Nanobody design against an ArsR family regulator

The target is an ArsR family transcriptional regulator from Roseburia.

Target sequence: MRSRVMEMESVFLDNLPDTANMILNILWDKNEEMCTAELTEAVNEVYNRRWEKGLIQEFINLLIRMDYVEKKRHGFRVYYTALGSDYEL

Starting nanobody, numbered sequentially rather than by an antibody scheme: EVQLLESGGGEVQPGGSLRLSCAASGFTLSTGLSSWYRQAPGKQREWVSVITGDGFIEYAESVKGRFTISRDNAKNTLYLQMSSLRAEDTAVYYCAKSRWDGDTWTLYWGQGTLVTVKP

This is the structural model for those sequences.
């Protein structure tokens, strides 16, 4: 897997679509659990996009299946967090 | 049974064009993510393009402006129109489709179709 290092510590992985990479970098930067609505707002602000929550949800689901993101449940609400990265060590 | 069947690969000269097809059976392509990936000899598989059910499309920077992804929902077939082909486009091309089973996403892959761009 090839990584690109971008300004402001962003990393885009060659095996992921750009939208998925944007979500993953938001999760890495925030280092916290985020729901889909929060992720959508953050991606739109950081990357100057006007994407809807449904679109972001599709790429969150891809990230989970590729083992980059974990789904967490706190009561009624669902949140997402990044799984760790091997290359940081 | 879920199946993805790629076709349309072959040998082509630089600057040439090819159209890849991926016929899906056992599910529809009108929902979820449908993607093309490629793997060159000795390299890791890389993402090429994606189309969502709503028609959102993305391309890897290396193919942007040269490749076009499309979907024919009536034929349940995903396409990749490749033009202005270069030697670095030589790879096995795979279609991939994610399917939700109510609890888990599963990523299905075709067997691949070889594209060779002769120097």
């Amino acid at each position: 897997m090839r990584s690109r290092v971008m300004e402001m510590e962003s990393v885009f992985l060659d095996n992921l679509p750009d939208t998925a990479n944007m979500i993953l970098n938001i999760l890495w930067d925030k280092n916290e659990e985020m729901c889909t609505a929060e992720l959508t707002e953050a991606v739109n602000e950081v990357y100057n996009r006007r994407w809807e929550k449904g679109l972001i949800q599709e790429f969150i689901n891809l990230l989970i299946r590729m083992d980059y993101v974990e789904k967490k449940r706190h009561g009624f609400r669902v949140y997402y967090t990044a799984l760790g990265s091997d290359y940081e060590l | 049974e879920v199946q993805l069947l790629e076709s349309g690969g072959g040998e082509v000269q630089p600057g040439g064009s090819l159209r890849l097809s991926c016929a899906a059976s056992g599910f529809t392509l009108s929902t979820g993510l449908s993607s093309w990936y490629r793997q060159a000899p000795g390299k890791q598989r890389e993402w090429v393009s994606v189309i969502t059910g709503d028609g959102f499309i993305e391309y890897a920077e290396s193919v942007k402006g040269r490749f076009t992804i499309s979907r024919d929902n009536a034929k349940n077939t995903l396409y990749l129109q490749m033009s202005s082909l270069r030697a670095e486009d030589t790879a096995v091309y795979y279609c991939a489709k994610s399917r939700w089973d109510g609890d888990t996403w599963t990523l299905y892959w075709g067997q691949g179709t070889l594209v060779t761009v002769k120097p």

All structures and binding effects here come from computation, not experiment.

Round 1. Problem: What does G32T/L33R/S98Y, in the binder's CDR1 and CDR3 loops, do? Solution: Predicted binding is greatly reduced, so the starting design remains the incumbent. Binder Leu33 originally rests against target Glu58, Phe59 and Leu62, while binder Gly32 and Ser98 only graze the target. The variant cannot be placed reliably, so its contacts are unknown. A charged arginine plausibly suits this largely hydrophobic helix face poorly, though the other mutations may contribute.

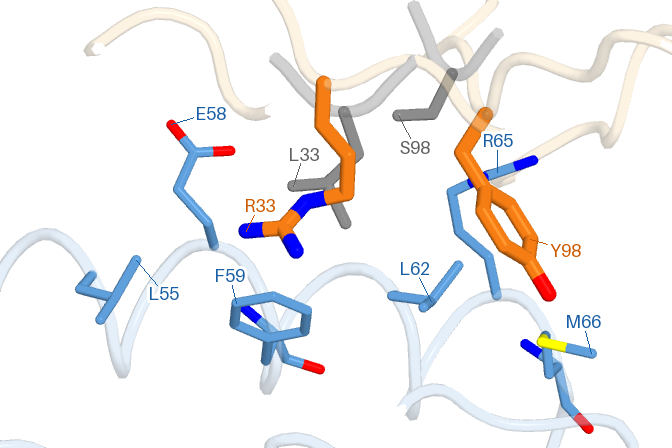
L33R/S98Y overlaid on the incumbent's pose near target Glu58, Phe59, Leu62 and Arg65, with old side chains gray, new ones orange and target residues blue. In every panel, a dashed line is a polar contact in that particular model; the discussion ignores those that don't recur across predictions.

Round 2. Problem: How does G32S/F56M, in CDR1 and CDR2, fare? Solution: It ranks far worse. The incumbent's Phe56 sits against target Trp51, Leu55 and Phe59, and no dependable binding geometry emerges for the variant. Flexible methionine may be a poor substitute for a flat ring among these aromatic neighbours, but its effect cannot be separated from that of losing Gly32.

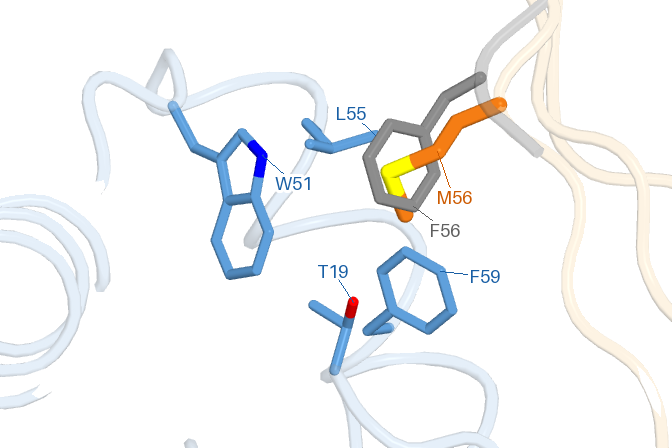
F56M beside target Thr19, Trp51, Leu55 and Phe59.

Round 3. Problem: What follows from E58Q/W105F/T106G, in CDR2 and CDR3? Solution: The modelled interface deteriorates sharply. In the incumbent, binder Glu58 hydrogen-bonds to the backbone of target Asp18 and Thr19 and to the Thr19 side chain, while binder Trp105 and Thr106 bond through their backbones to target Arg65. The variant's placement is uncertain. Glutamine may accept hydrogen bonds less well than glutamate, and glycine may loosen CDR3.

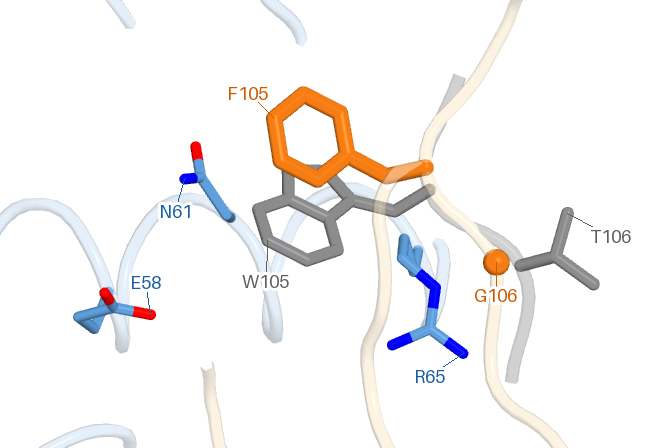
W105F/T106G superimposed on the incumbent's pose near target Glu58, Asn61 and Arg65.

Round 4. Problem: Is F56Y/L107I, in CDR2 and CDR3, expected to help or hurt? Solution: It is expected to hurt. Binder Tyr56 keeps the phenylalanine's contacts and adds a hydrogen bond to target Thr19, and binder Ile107 meets target Arg65 as leucine does. However, binder Glu58 now lies near the similarly negative target Asp18. That repulsion, or the cost of stripping water from the hydroxyl, may outweigh the new bond.

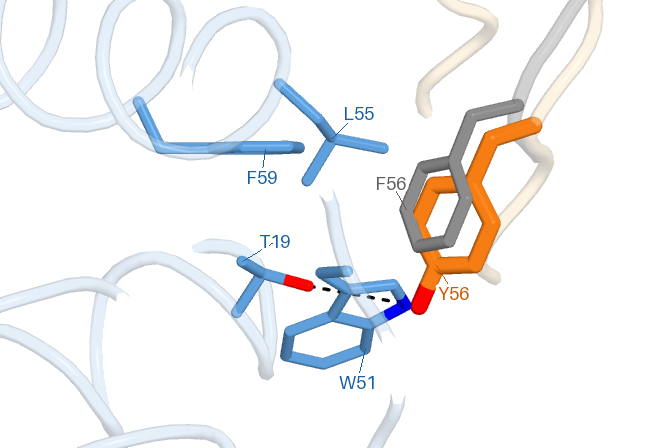
F56Y with target Thr19, Trp51, Leu55 and Phe59.

Round 5. Problem: How does the design respond to W105Q/L107E in CDR3? Solution: The modelled interaction gets much weaker. The incumbent's Trp105 lies against target Asn61 and Arg65, and its Leu107 also leans on that arginine. Glutamate could in principle pair with Arg65, but no trustworthy complex supports this. Losing both nonpolar surfaces is a plausible cause.

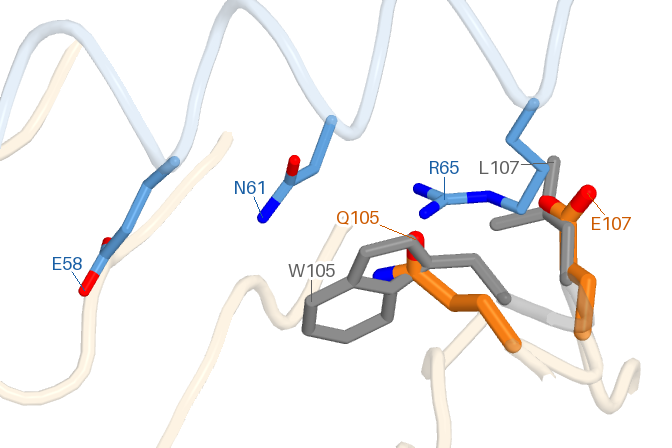
W105Q/L107E near target Glu58, Asn61 and Arg65.

Round 6. Problem: What happens with G32I/E58P/S98R, one mutation in each CDR? Solution: Predicted binding is heavily reduced, and the new contacts cannot be established. Proline cannot reproduce the side-chain hydrogen bonds from binder Glu58 to target Asp18 and Thr19. Binder Ser98 also brushes target Arg65, so an arginine there might add repulsion.

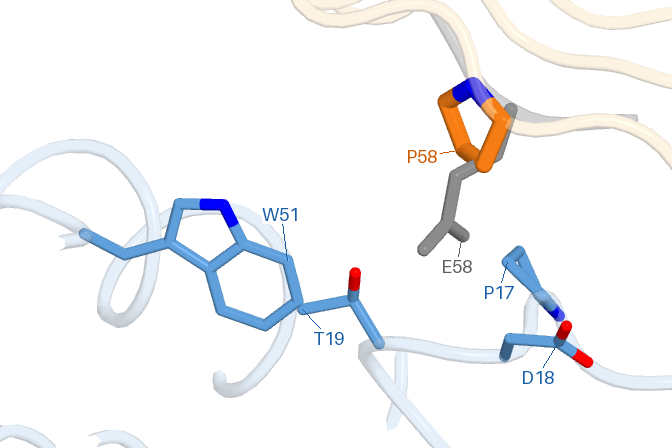
E58P laid over the incumbent's pose beside target Pro17, Asp18, Thr19 and Trp51.

Round 7. Problem: Where does G32R/E58T, in CDR1 and CDR2, rank? Solution: It ranks far worse than the incumbent. Binder Gly32 skims target Glu58, which might seem to invite a salt bridge, yet the variant finds no convincing position. Threonine is probably too short to replace the binder's glutamate at target Asp18 and Thr19, and arginine may crowd the glycine's site.

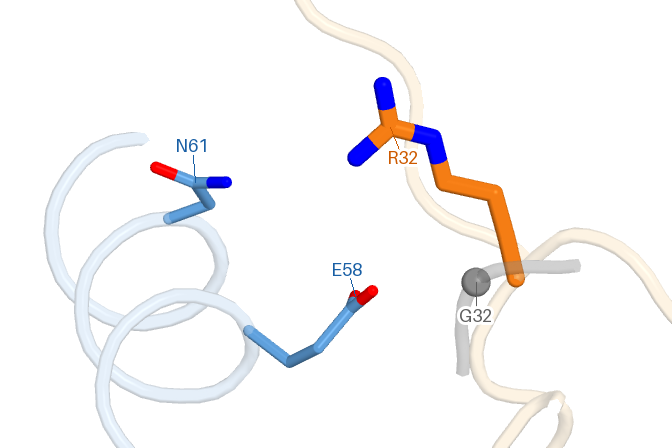
G32R overlaid on the incumbent's pose near target Glu58 and Asn61.

Round 8. Problem: What does T52Y/F56M/E58T, all within CDR2, bring? Solution: The modelled interface deteriorates severely, leaving no reliable picture of the complex. The incumbent's Thr52 and Phe56 both touch target Phe59, and its Glu58 bonds to target Asp18 and Thr19. Packing and hydrogen bonding are probably disturbed together, so no single mutation can be blamed.

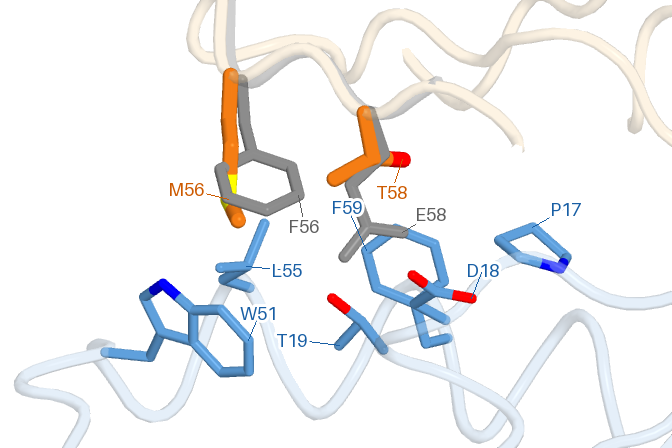
F56M/E58T superimposed on the incumbent's pose near target Asp18, Thr19, Trp51, Leu55 and Phe59.

Round 9. Problem: How does S30G/S34A/W105Y, in CDR1 and CDR3, fare? Solution: Predicted binding is improved, and all three mutations pass into the new incumbent. Binder Tyr105 stays against target Asn61 and Arg65, though without tryptophan's backbone hydrogen bond, and binder Leu107 gains contact with target Leu62. The smaller ring may let CDR3 settle better on the helix. Binder positions 30 and 34 make no lasting target contact before or after, but could contribute through loop shape.

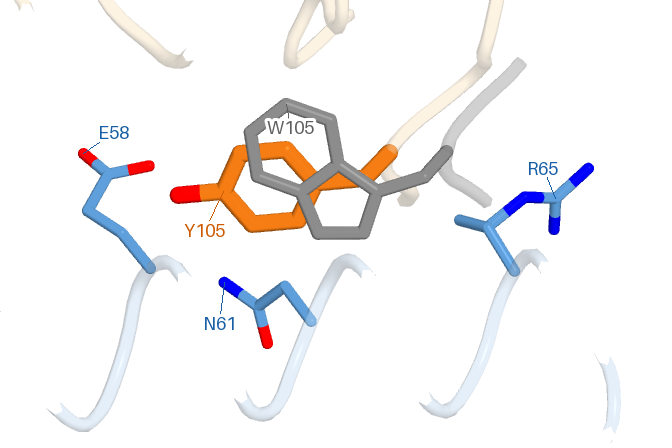
W105Y beside target Glu58, Asn61 and Arg65.

Round 10. Problem: What is the effect of T104I/Y105W in CDR3? Solution: The modelled interaction gets far weaker. Binder Trp105 keeps tyrosine's contacts with target Asn61 and Arg65 and regains the backbone hydrogen bond to that arginine. Neither residue at binder position 104 engages the target consistently. These contacts do not explain the loss.

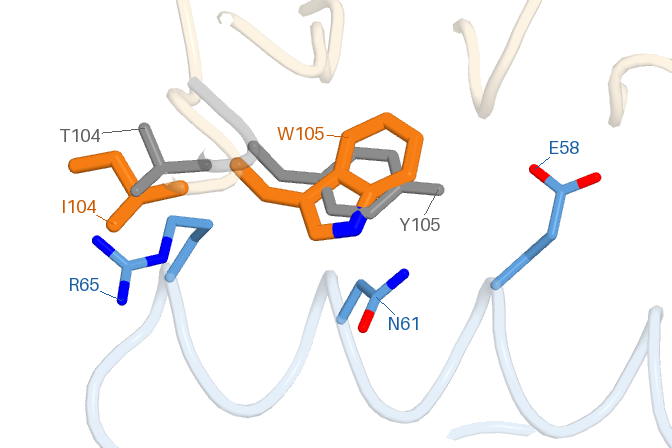
T104I/Y105W with target Glu58, Asn61 and Arg65.

Round 11. Problem: Is T52I/F56V/Y105R, in CDR2 and CDR3, expected to help or hurt? Solution: It is expected to hurt badly, and the variant's binding mode is unresolved. Valine probably cannot cover target Trp51, Leu55 and Phe59 as binder Phe56 does. Replacing binder Tyr105 with arginine could also put a positive charge beside target Arg65.

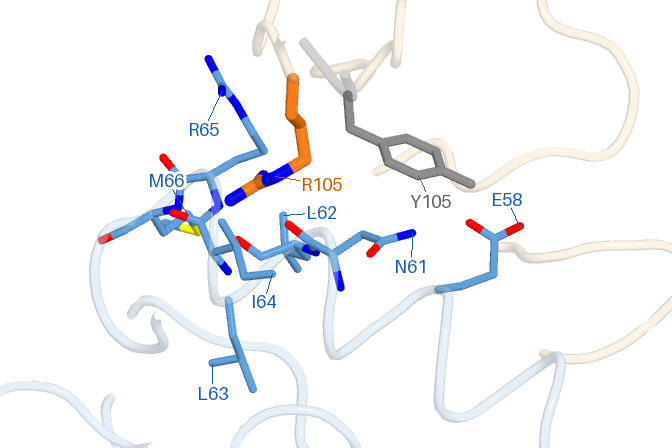
Y105R laid over the incumbent's pose near target Asn61, Leu62 and Arg65.

Round 12. Problem: Where does T28S/D101E/T106K, in CDR1 and CDR3, rank? Solution: It ranks worse. Binder positions 28 and 101 have no persistent target contact in either design, and binder Lys106 only grazes target Arg65, as threonine does. Lysine near arginine might be unfavorable, but the contacts show no clear cause.

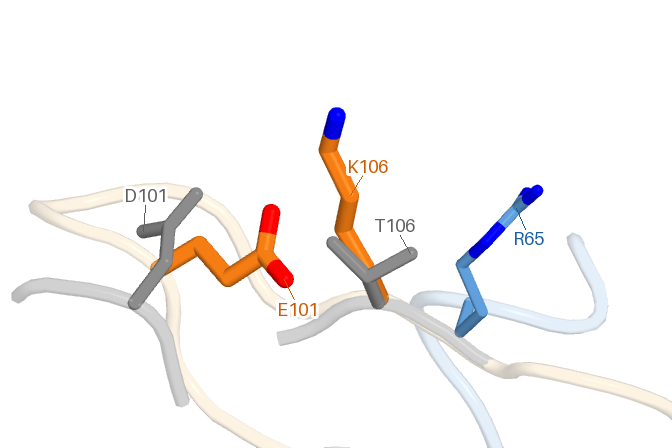
D101E/T106K with target Arg65.

Round 13. Problem: What comes of L33Y/T106W, in CDR1 and CDR3? Solution: Predicted binding is essentially unchanged, and the incumbent stays. Binder Tyr33 keeps leucine's contacts, reaches target Pro17 and adds a backbone hydrogen bond with target Glu58, to which binder Tyr105 now also bonds. Binder Trp106 meets target Arg65 more fully than threonine does. However, binder Val50 loses its contact with target Pro17, so gains and costs may cancel.

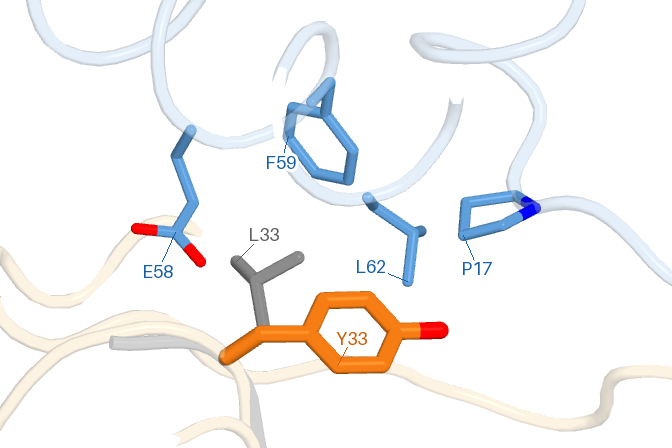
L33Y among target Pro17, Glu58, Phe59 and Leu62.

Round 14. Problem: How does G32D/T52H/Y105P, spread over the three CDRs, perform? Solution: The modelled interface deteriorates. Binder Asp32 brings a negative charge close to target Glu58. Binder position 52 trades target Phe59 for Leu55 and Glu58, while binder position 105 keeps target Asn61 but trades Arg65 for Ile64. Both repulsion and the altered packing could contribute.

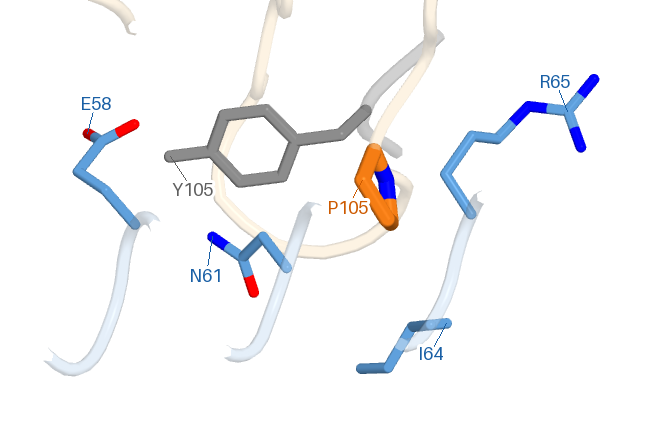
Y105P near target Glu58, Asn61, Ile64 and Arg65.

Round 15. Problem: What does T104I/T106K in CDR3 do? Solution: Predicted binding is sharply reduced. Binder Ile104 newly brushes target Arg65, binder Lys106 touches it as lightly as threonine does, and binder Leu107 loses target Leu62. T104I also features in the large loss of round 10, which suggests that it unsettles CDR3, although it is never tested alone.

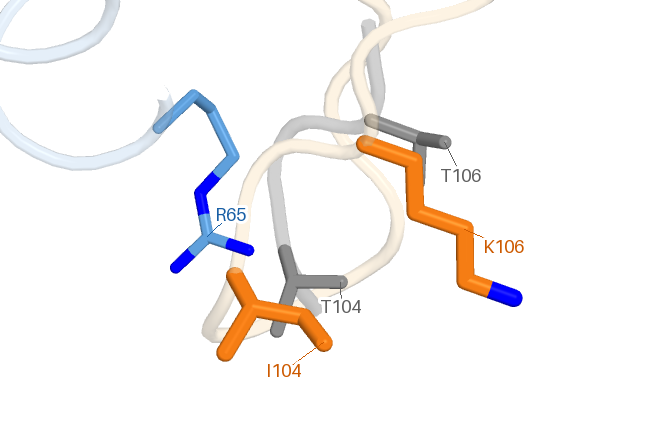
T104I/T106K beside target Arg65.

Round 16. Problem: What happens with V50M/F56L in CDR2? Solution: The modelled interaction gets much weaker, with no credible arrangement of the two proteins. The incumbent's Val50 nestles against target Pro17 and Phe59, where methionine may be too long. Leucine at binder position 56 remains hydrophobic but lacks the ring that may suit target Trp51 and Phe59.

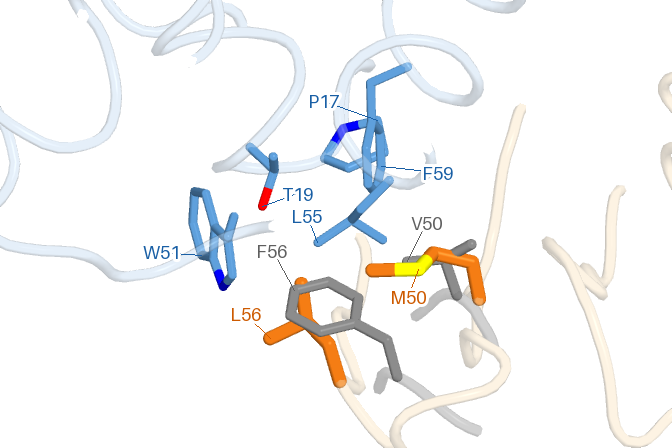
V50M/F56L with target Pro17, Trp51, Leu55 and Phe59.

Round 17. Problem: Where does R99H/D101E in CDR3 rank? Solution: It ranks better and becomes the incumbent. Neither binder position holds a stable target contact before or after, so the contacts do not explain the gain. An effect on loop shape or overall charge is possible, and neither mutation can take the credit alone.

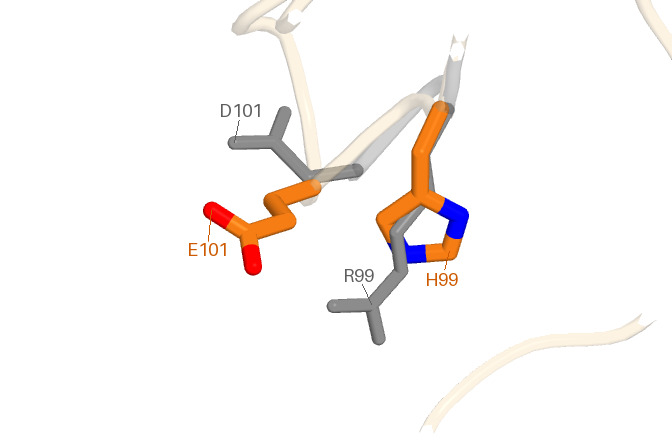
R99H/D101E, with no target residue close enough to be drawn.

The best design carries S30G/S34A/R99H/D101E/W105Y, from rounds 9 and 17. It ranks far better than the start, and its interface is predicted with confidence.

Final sequence: EVQLLESGGGEVQPGGSLRLSCAASGFTLGTGLASWYRQAPGKQREWVSVITGDGFIEYAESVKGRFTISRDNAKNTLYLQMSSLRAEDTAVYYCAKSHWEGDTYTLYWGQGTLVTVKP

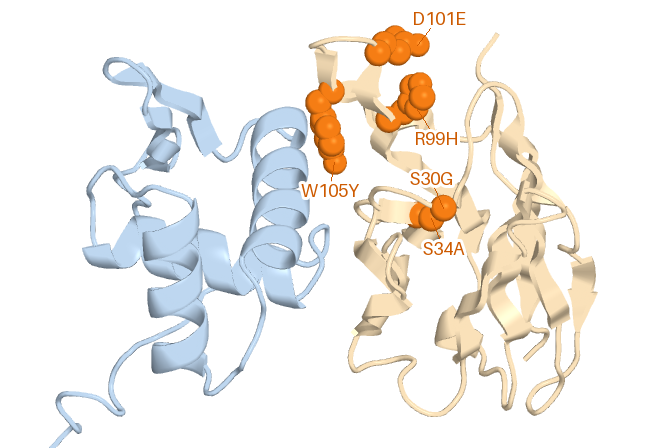
The whole final complex, with the target pale blue, the binder pale orange and the side chains that differ from the start as orange spheres.

The predictions favor a binder that covers the target's hydrophobic patch of Pro17, Trp51, Leu55, Phe59 and Leu62. The binder does this with aromatic Phe56, compact Val50 and Thr52, and nonpolar Leu33, where tyrosine also appears tolerated. Alongside, binder Glu58 supplies a carboxylate for hydrogen bonds to target Asp18 and Thr19. The binder's framework Trp47, never varied, lies along target Asn15 to Asp18 and bonds backbone to backbone with target Asp14. In CDR3, the favored arrangement has the Tyr105 ring against target Asn61, Leu62 and Arg65, with binder Leu107 also on Leu62.

The predictions disfavor variants that replace binder Gly32, Phe56 or Glu58, remove the aromatic ring at 105, introduce Ile104, or bring like charges toward target Asp18, Glu58 or Arg65. These are inferences, since every round combines mutations. Extra hydrogen bonds do not guarantee better predicted binding, and both gains keep the central contacts while changing loop residues outside the interface.